# Mutating a nanobody against a Nitrosotenuis Fido domain-containing protein

The target is a Fido domain-containing protein from Nitrosotenuis.

Target sequence: MQEIRYIDRQRIIDINKKIIRLWNARHTDRLESVNVGTDRIDGVLQIVVSAGNDLPFENMIIEKAAYLVGGLAWAQAFSGGNKRTAVLSCSLFLSQNGHRLNIPDDENPQLRQLLYDIQEERSEINRQIIEKIILYITKHISVV

Starting nanobody, numbered sequentially along the chain: EVQLVESGGGLVQAGGSLRLSCVASGIDVSISIQAWYRQPPGNERDWVATIYRGSFDYADSVKGRFTVSRDNAKNTLYLQMNSLEPEDTATYYCWDKSHKIWGQGTLVTVSS

All structures and binding changes here are computed predictions, not measurements.

## I31A and G54R

The nanobody's Ile31, in CDR1, packs against the target's Leu55 and Pro56, and its backbone hydrogen-bonds to the target's Asn59. Gly54, in CDR2, makes a backbone hydrogen bond to the target's Glu131.

Predicted affinity is lower, so the starting design stays. Arg54 adds a salt bridge to Glu131, but Ala31 only grazes Leu55 and loses its other contacts. That loss may outweigh the new charge pair, though the two mutations cannot be separated.

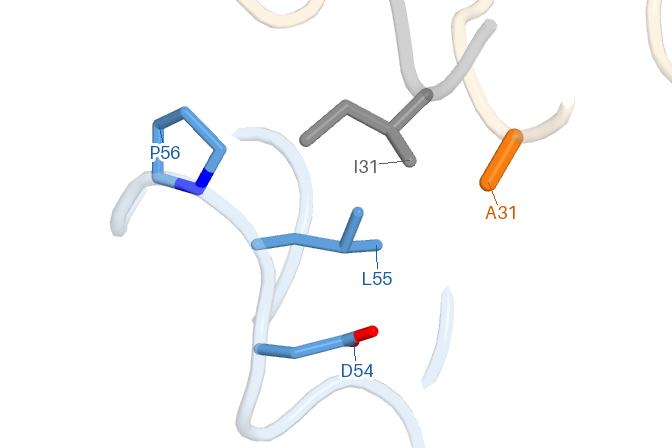
I31A beside the target's Asp54, Leu55 and Pro56, with the old side chain gray, the new one orange and target residues blue. In every panel, a dashed line is a polar contact in that particular model; a bond that most other predictions lack is treated as absent in the text.

## I31F

This mutant puts an aromatic ring in place of Ile31, which rests on the target's Leu55 and Pro56.

The change is expected to hurt badly and is dropped. No reliable bound structure emerges. Phenylalanine is hydrophobic too, but its rigid ring may fit poorly against this target loop.

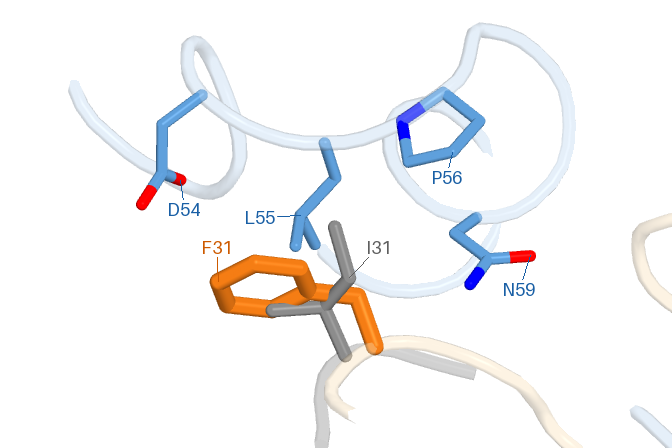
I31F with the target's Asp54, Leu55, Pro56 and Asn59.

## S55Y and S98Y

Two nanobody serines become tyrosines. Ser55, in CDR2, touches and hydrogen-bonds to the target's Glu131, while Ser98, in CDR3, hydrogen-bonds to the target's Asn59.

Predicted affinity is far lower, and both serines stay. The complex cannot be modelled with confidence. Tyrosine holds its hydroxyl much farther from the backbone, so one or both rings may crowd a close contact.

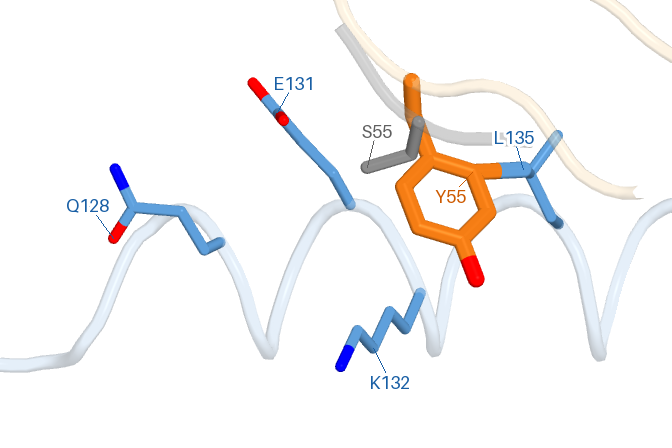
S55Y with the target's Gln128, Glu131, Lys132 and Leu135.

## G54L and D57N

In CDR2, the backbone of Gly54 bonds to the target's Glu131, and Asp57 forms a salt bridge with the target's Lys139.

The pair is expected to hurt greatly and is discarded. The nanobody's placement becomes uncertain. Asparagine lacks the charge that complements Lys139, and leucine brings a greasy group near an acid; either could be responsible.

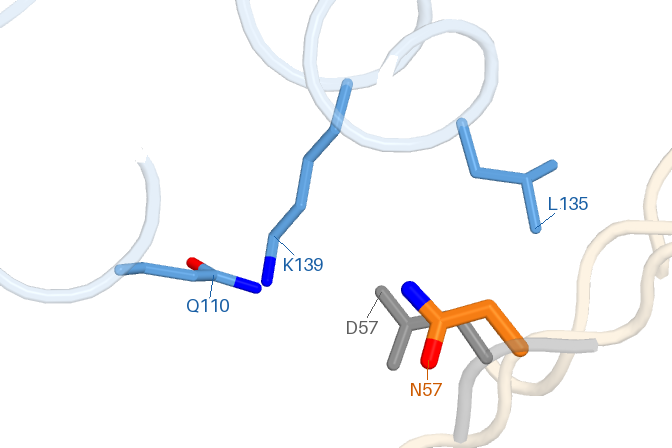
D57N with the target's Gln110, Leu135 and Lys139.

## I31W and S32H

Both mutations add rings to CDR1, where Ile31 covers the target's Leu55 and Pro56 and Ser32 just brushes the target's Asn59.

Predicted affinity is much lower, leaving the starting design in place. There is no dependable pose to inspect. The result echoes I31F and suggests that position 31 disfavors aromatics, although His32 may contribute.

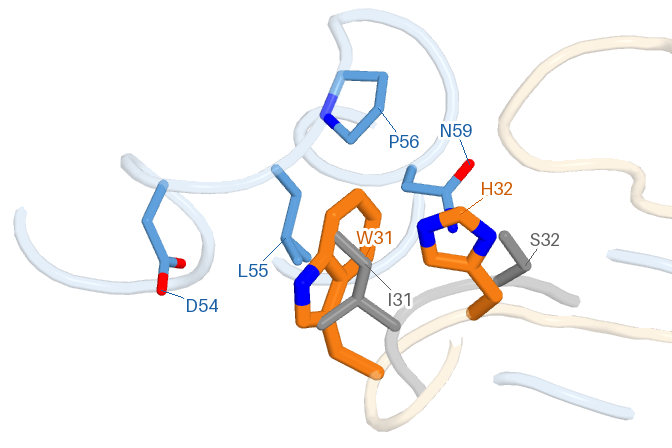
I31W and S32H with the target's Asp54, Leu55, Pro56 and Asn59.

## R53Y and D57W

Two charged CDR2 residues become aromatic. Arg53 lies against the target's Glu131, close to the like charge of the target's Arg127, and Asp57 pairs with the target's Lys139.

This mutant is set aside, with far lower predicted affinity. It has no convincing bound arrangement. Any relief of repulsion from Arg127 may be outweighed by the lost salt bridge or the added bulk.

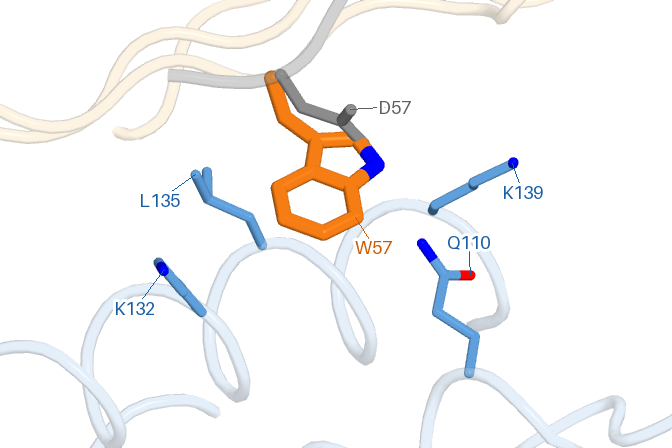
D57W with the target's Gln110, Lys132, Leu135 and Lys139.

## Y52F and S98A

Each mutation removes a hydroxyl from the nanobody. Tyr52, in CDR2, hydrogen-bonds to the target's Glu63 and packs against its Ile134. Ser98 hydrogen-bonds to the target's Asn59.

Predicted affinity is higher, making this the best design so far. Phe52 retains the Ile134 contact, Ala98 settles against the target's Pro56, and the nanobody's Arg53 gains a salt bridge to the target's Asp54. Burying a hydroxyl costs it its bonds to water, so nonpolar groups may be the better bargain at one or both sites.

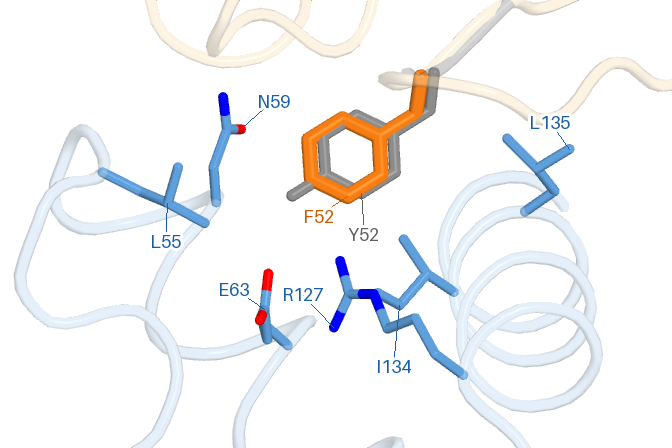
Y52F with the target's Leu55, Asn59, Glu63, Arg127, Ile134 and Leu135.

## K97N

In the best design so far, Lys97 of CDR3 touches the target's Glu58 and Thr138 and forms a salt bridge with Glu58.

The mutation is expected to help and is carried forward. Asn97 gives up the salt bridge, keeps touching Thr138 and hydrogen-bonds to the target's Asn59. The nanobody's Ile33 also gains packing against the target's Ile62 and Ile134. The shorter side chain may let CDR1 sit closer to this hydrophobic patch.

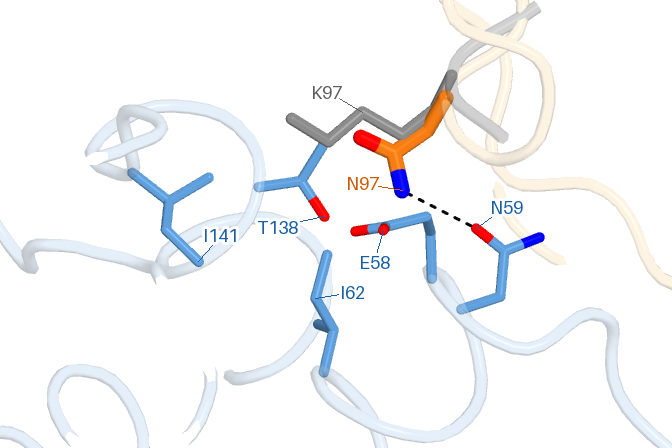
K97N with the target's Glu58, Asn59, Ile62, Thr138 and Ile141.

## I33L

Ile33, in CDR1, now touches the target's Asn59, Ile62, Ile134 and Thr138. Leucine has the same atoms but branches one carbon farther out.

Predicted affinity is far lower, so isoleucine stays. Leu33 reaches only Thr138, and the nanobody's Ile31 loses its backbone bond to Asn59. New salt bridges, from the nanobody's Arg53 and Lys100 to the target's Glu63 and Glu58 respectively, do not compensate. Shape seems to matter here beyond hydrophobicity alone.

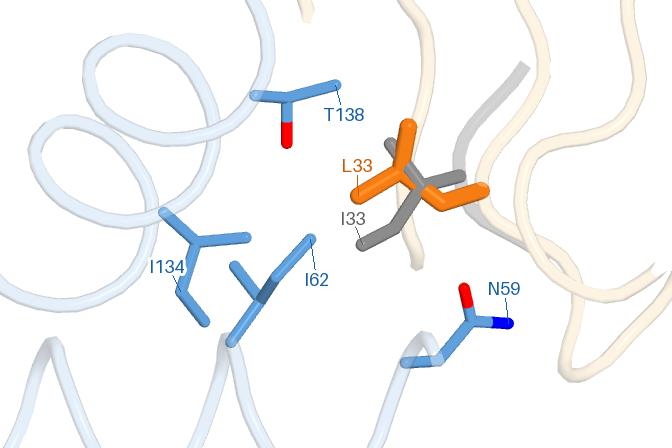
I33L with the target's Asn59, Ile62, Ile134 and Thr138.

## R53H and D57Y

The nanobody's Arg53 pairs with the target's Asp54 while remaining near the target's Arg127. Asp57 still pairs with the target's Lys139.

Together the mutations are expected to hurt severely, and neither is kept. The prediction yields no trustworthy pose. Removing two salt bridges is a plausible cause, though their individual importance is unresolved.

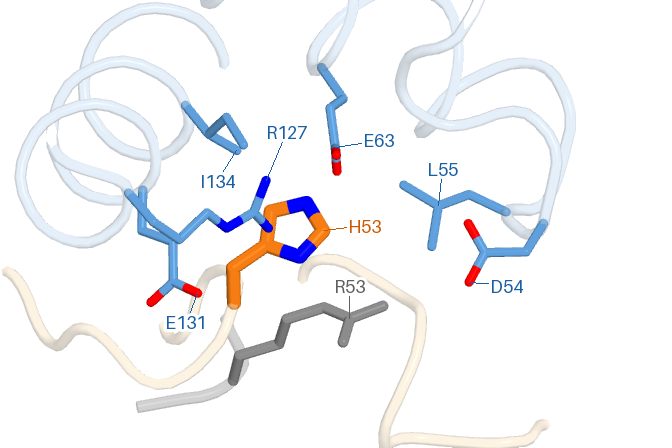
R53H, overlaid on the earlier design's pose, with the target's Asp54, Leu55, Glu63, Arg127, Glu131 and Ile134.

## I31T

Threonine is a smaller, more polar replacement for the nanobody's Ile31, which contacts the target's Leu55 and Pro56 and bonds through its backbone to the target's Asn59.

Predicted affinity is essentially unchanged, and Ile31 is retained. Thr31 lets go of Pro56 but preserves the Leu55 contact and the backbone bond, which may be all this position needs.

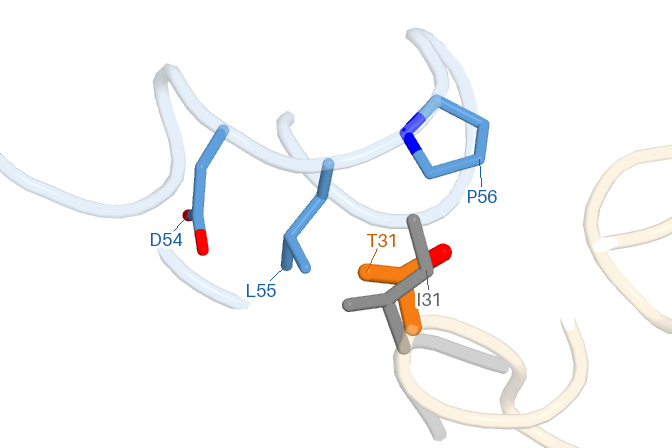
I31T with the target's Asp54, Leu55 and Pro56.

## G54S and F56V

In the best design so far, two CDR2 residues make only glancing contact: Gly54 with the target's Glu131, and Phe56 with the target's Leu135.

With higher predicted affinity, this mutant becomes the best design so far. Ser54 hydrogen-bonds to Glu131 through both backbone and side chain, while Val56 still only skims Leu135. A small hydroxyl donor suits a carboxylate and is the likelier explanation, but a contribution from valine cannot be excluded.

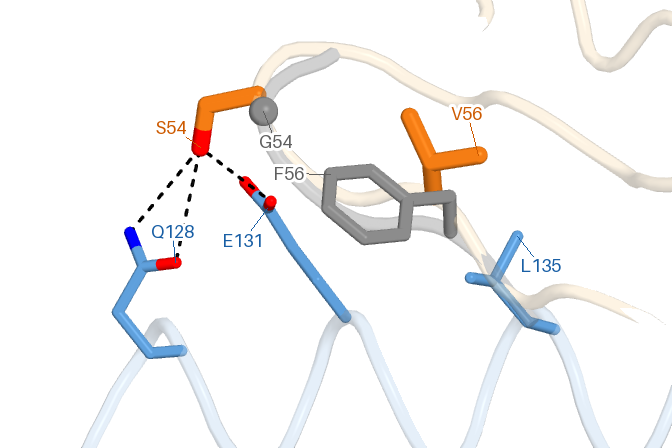
G54S and F56V with the target's Gln128, Glu131 and Leu135.

## I31R

A long, charged side chain replaces the nanobody's Ile31 at its contact with the target's Leu55, Pro56 and Asn59.

The mutation is expected to make little difference and is not adopted. Arg31 keeps both the packing and the backbone bond, perhaps because its flexible stem can adapt where a ring cannot. Elsewhere, the nanobody's Arg53 switches from the target's Asp54 to Glu63, and its Ser55 gains a hydrogen bond to the target's Gln128.

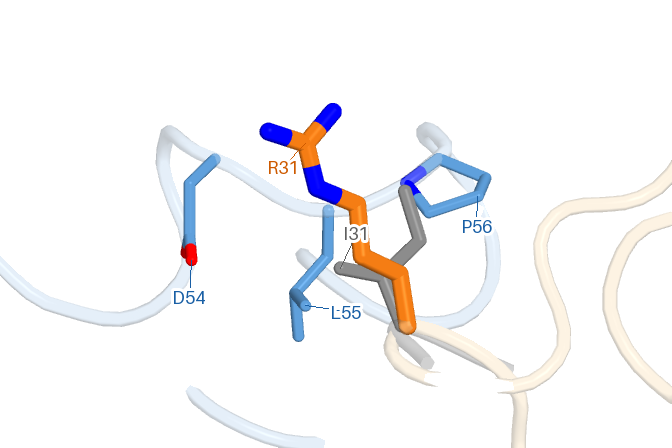
I31R with the target's Asp54, Leu55 and Pro56.

## F52Y

This mutant restores the hydroxyl to the nanobody's Phe52, which now packs against the target's Leu55 and Ile134.

Predicted affinity is lower, so phenylalanine remains. Tyr52 regains the hydrogen bond to the target's Glu63 but leaves Leu55, and the nanobody's Ile31 loses its contact with the target's Pro56 and its backbone bond to Asn59. Accommodating the hydroxyl may displace CDR1. This single mutation supports a role for Y52F in the earlier predicted gain.

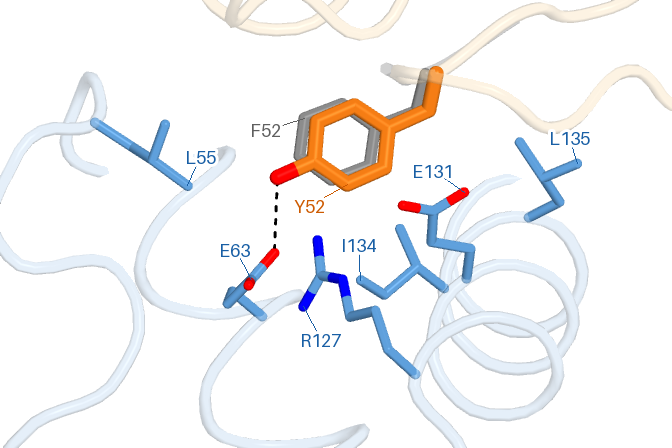
F52Y with the target's Leu55, Glu63, Arg127, Glu131, Ile134 and Leu135.

## S32W and V56L

Two lightly engaged nanobody residues grow larger: Ser32, at the edge of the target's Asn59, and Val56, beside the target's Leu135.

The combination is expected to hurt substantially and is dropped. Trp32 hydrogen-bonds to Asn59 and spreads across the target's Leu55, Asn59, Ile62, Glu63 and Ile134, while Leu56 makes no consistent contact. However, the nanobody's Ile31 loses Pro56 and its backbone bond, and Ile33 loses Asn59. The ring probably gains its contacts by dislodging its neighbors, though V56L may share the blame.

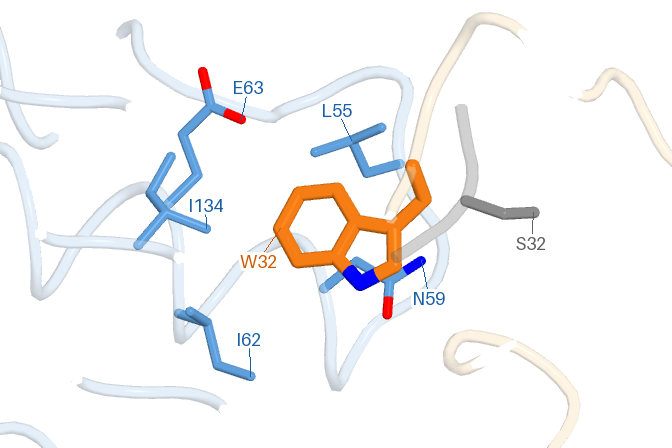
S32W with the target's Leu55, Asn59, Ile62, Glu63 and Ile134.

## The best design overall

The best design carries Y52F, G54S, F56V, K97N and S98A. Its predicted affinity is far higher than the starting nanobody's, and its interface is modelled with confidence.

Final sequence: EVQLVESGGGLVQAGGSLRLSCVASGIDVSISIQAWYRQPPGNERDWVATIFRSSVDYADSVKGRFTVSRDNAKNTLYLQMNSLEPEDTATYYCWDNAHKIWGQGTLVTVSS

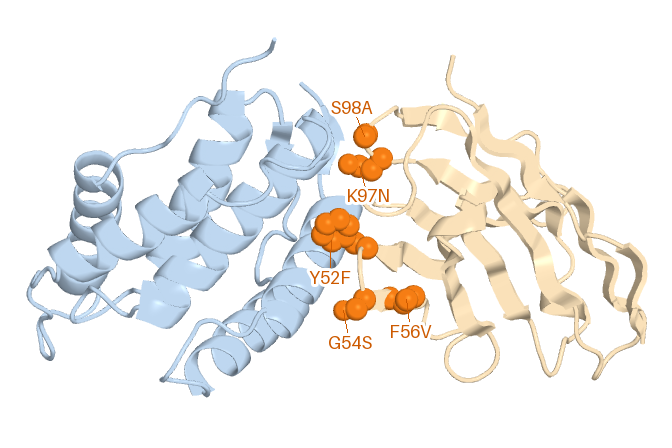
The whole final complex, with the target pale blue, the nanobody pale orange and the side chains that differ from the start as orange spheres.

## What this target wants from a binder

The predictions favor closely fitted hydrophobic packing. The nanobody needs isoleucine at 33, against the target's Asn59, Ile62 and Thr138, and phenylalanine at 52, against the target's Leu55 and Ile134. Position 31 accepts isoleucine, threonine or arginine, all of which touch the target's Leu55 and preserve the backbone bond to Asn59.

Around this packing, the predictions favor small side chains: serines at 54 and 55 bonding to the target's Glu131, Asn97 bonding to its Asn59, and Ala98 against its Pro56. The nanobody's Arg53 and Asp57 pair with the target's Asp54 and Lys139 and appear worth keeping, though neither was mutated alone. The nanobody's Trp47 and Thr50, against the target's Lys139 and Leu135, remain untested.

The predictions disfavor aromatics at 31, leucine at 33 and tyrosine at 52. Paired mutations also caution against rings at 32, 53, 55, 57 and 98. Above all, avoid adding a salt bridge or a large contact at the cost of CDR1's fit around the target's Asn59.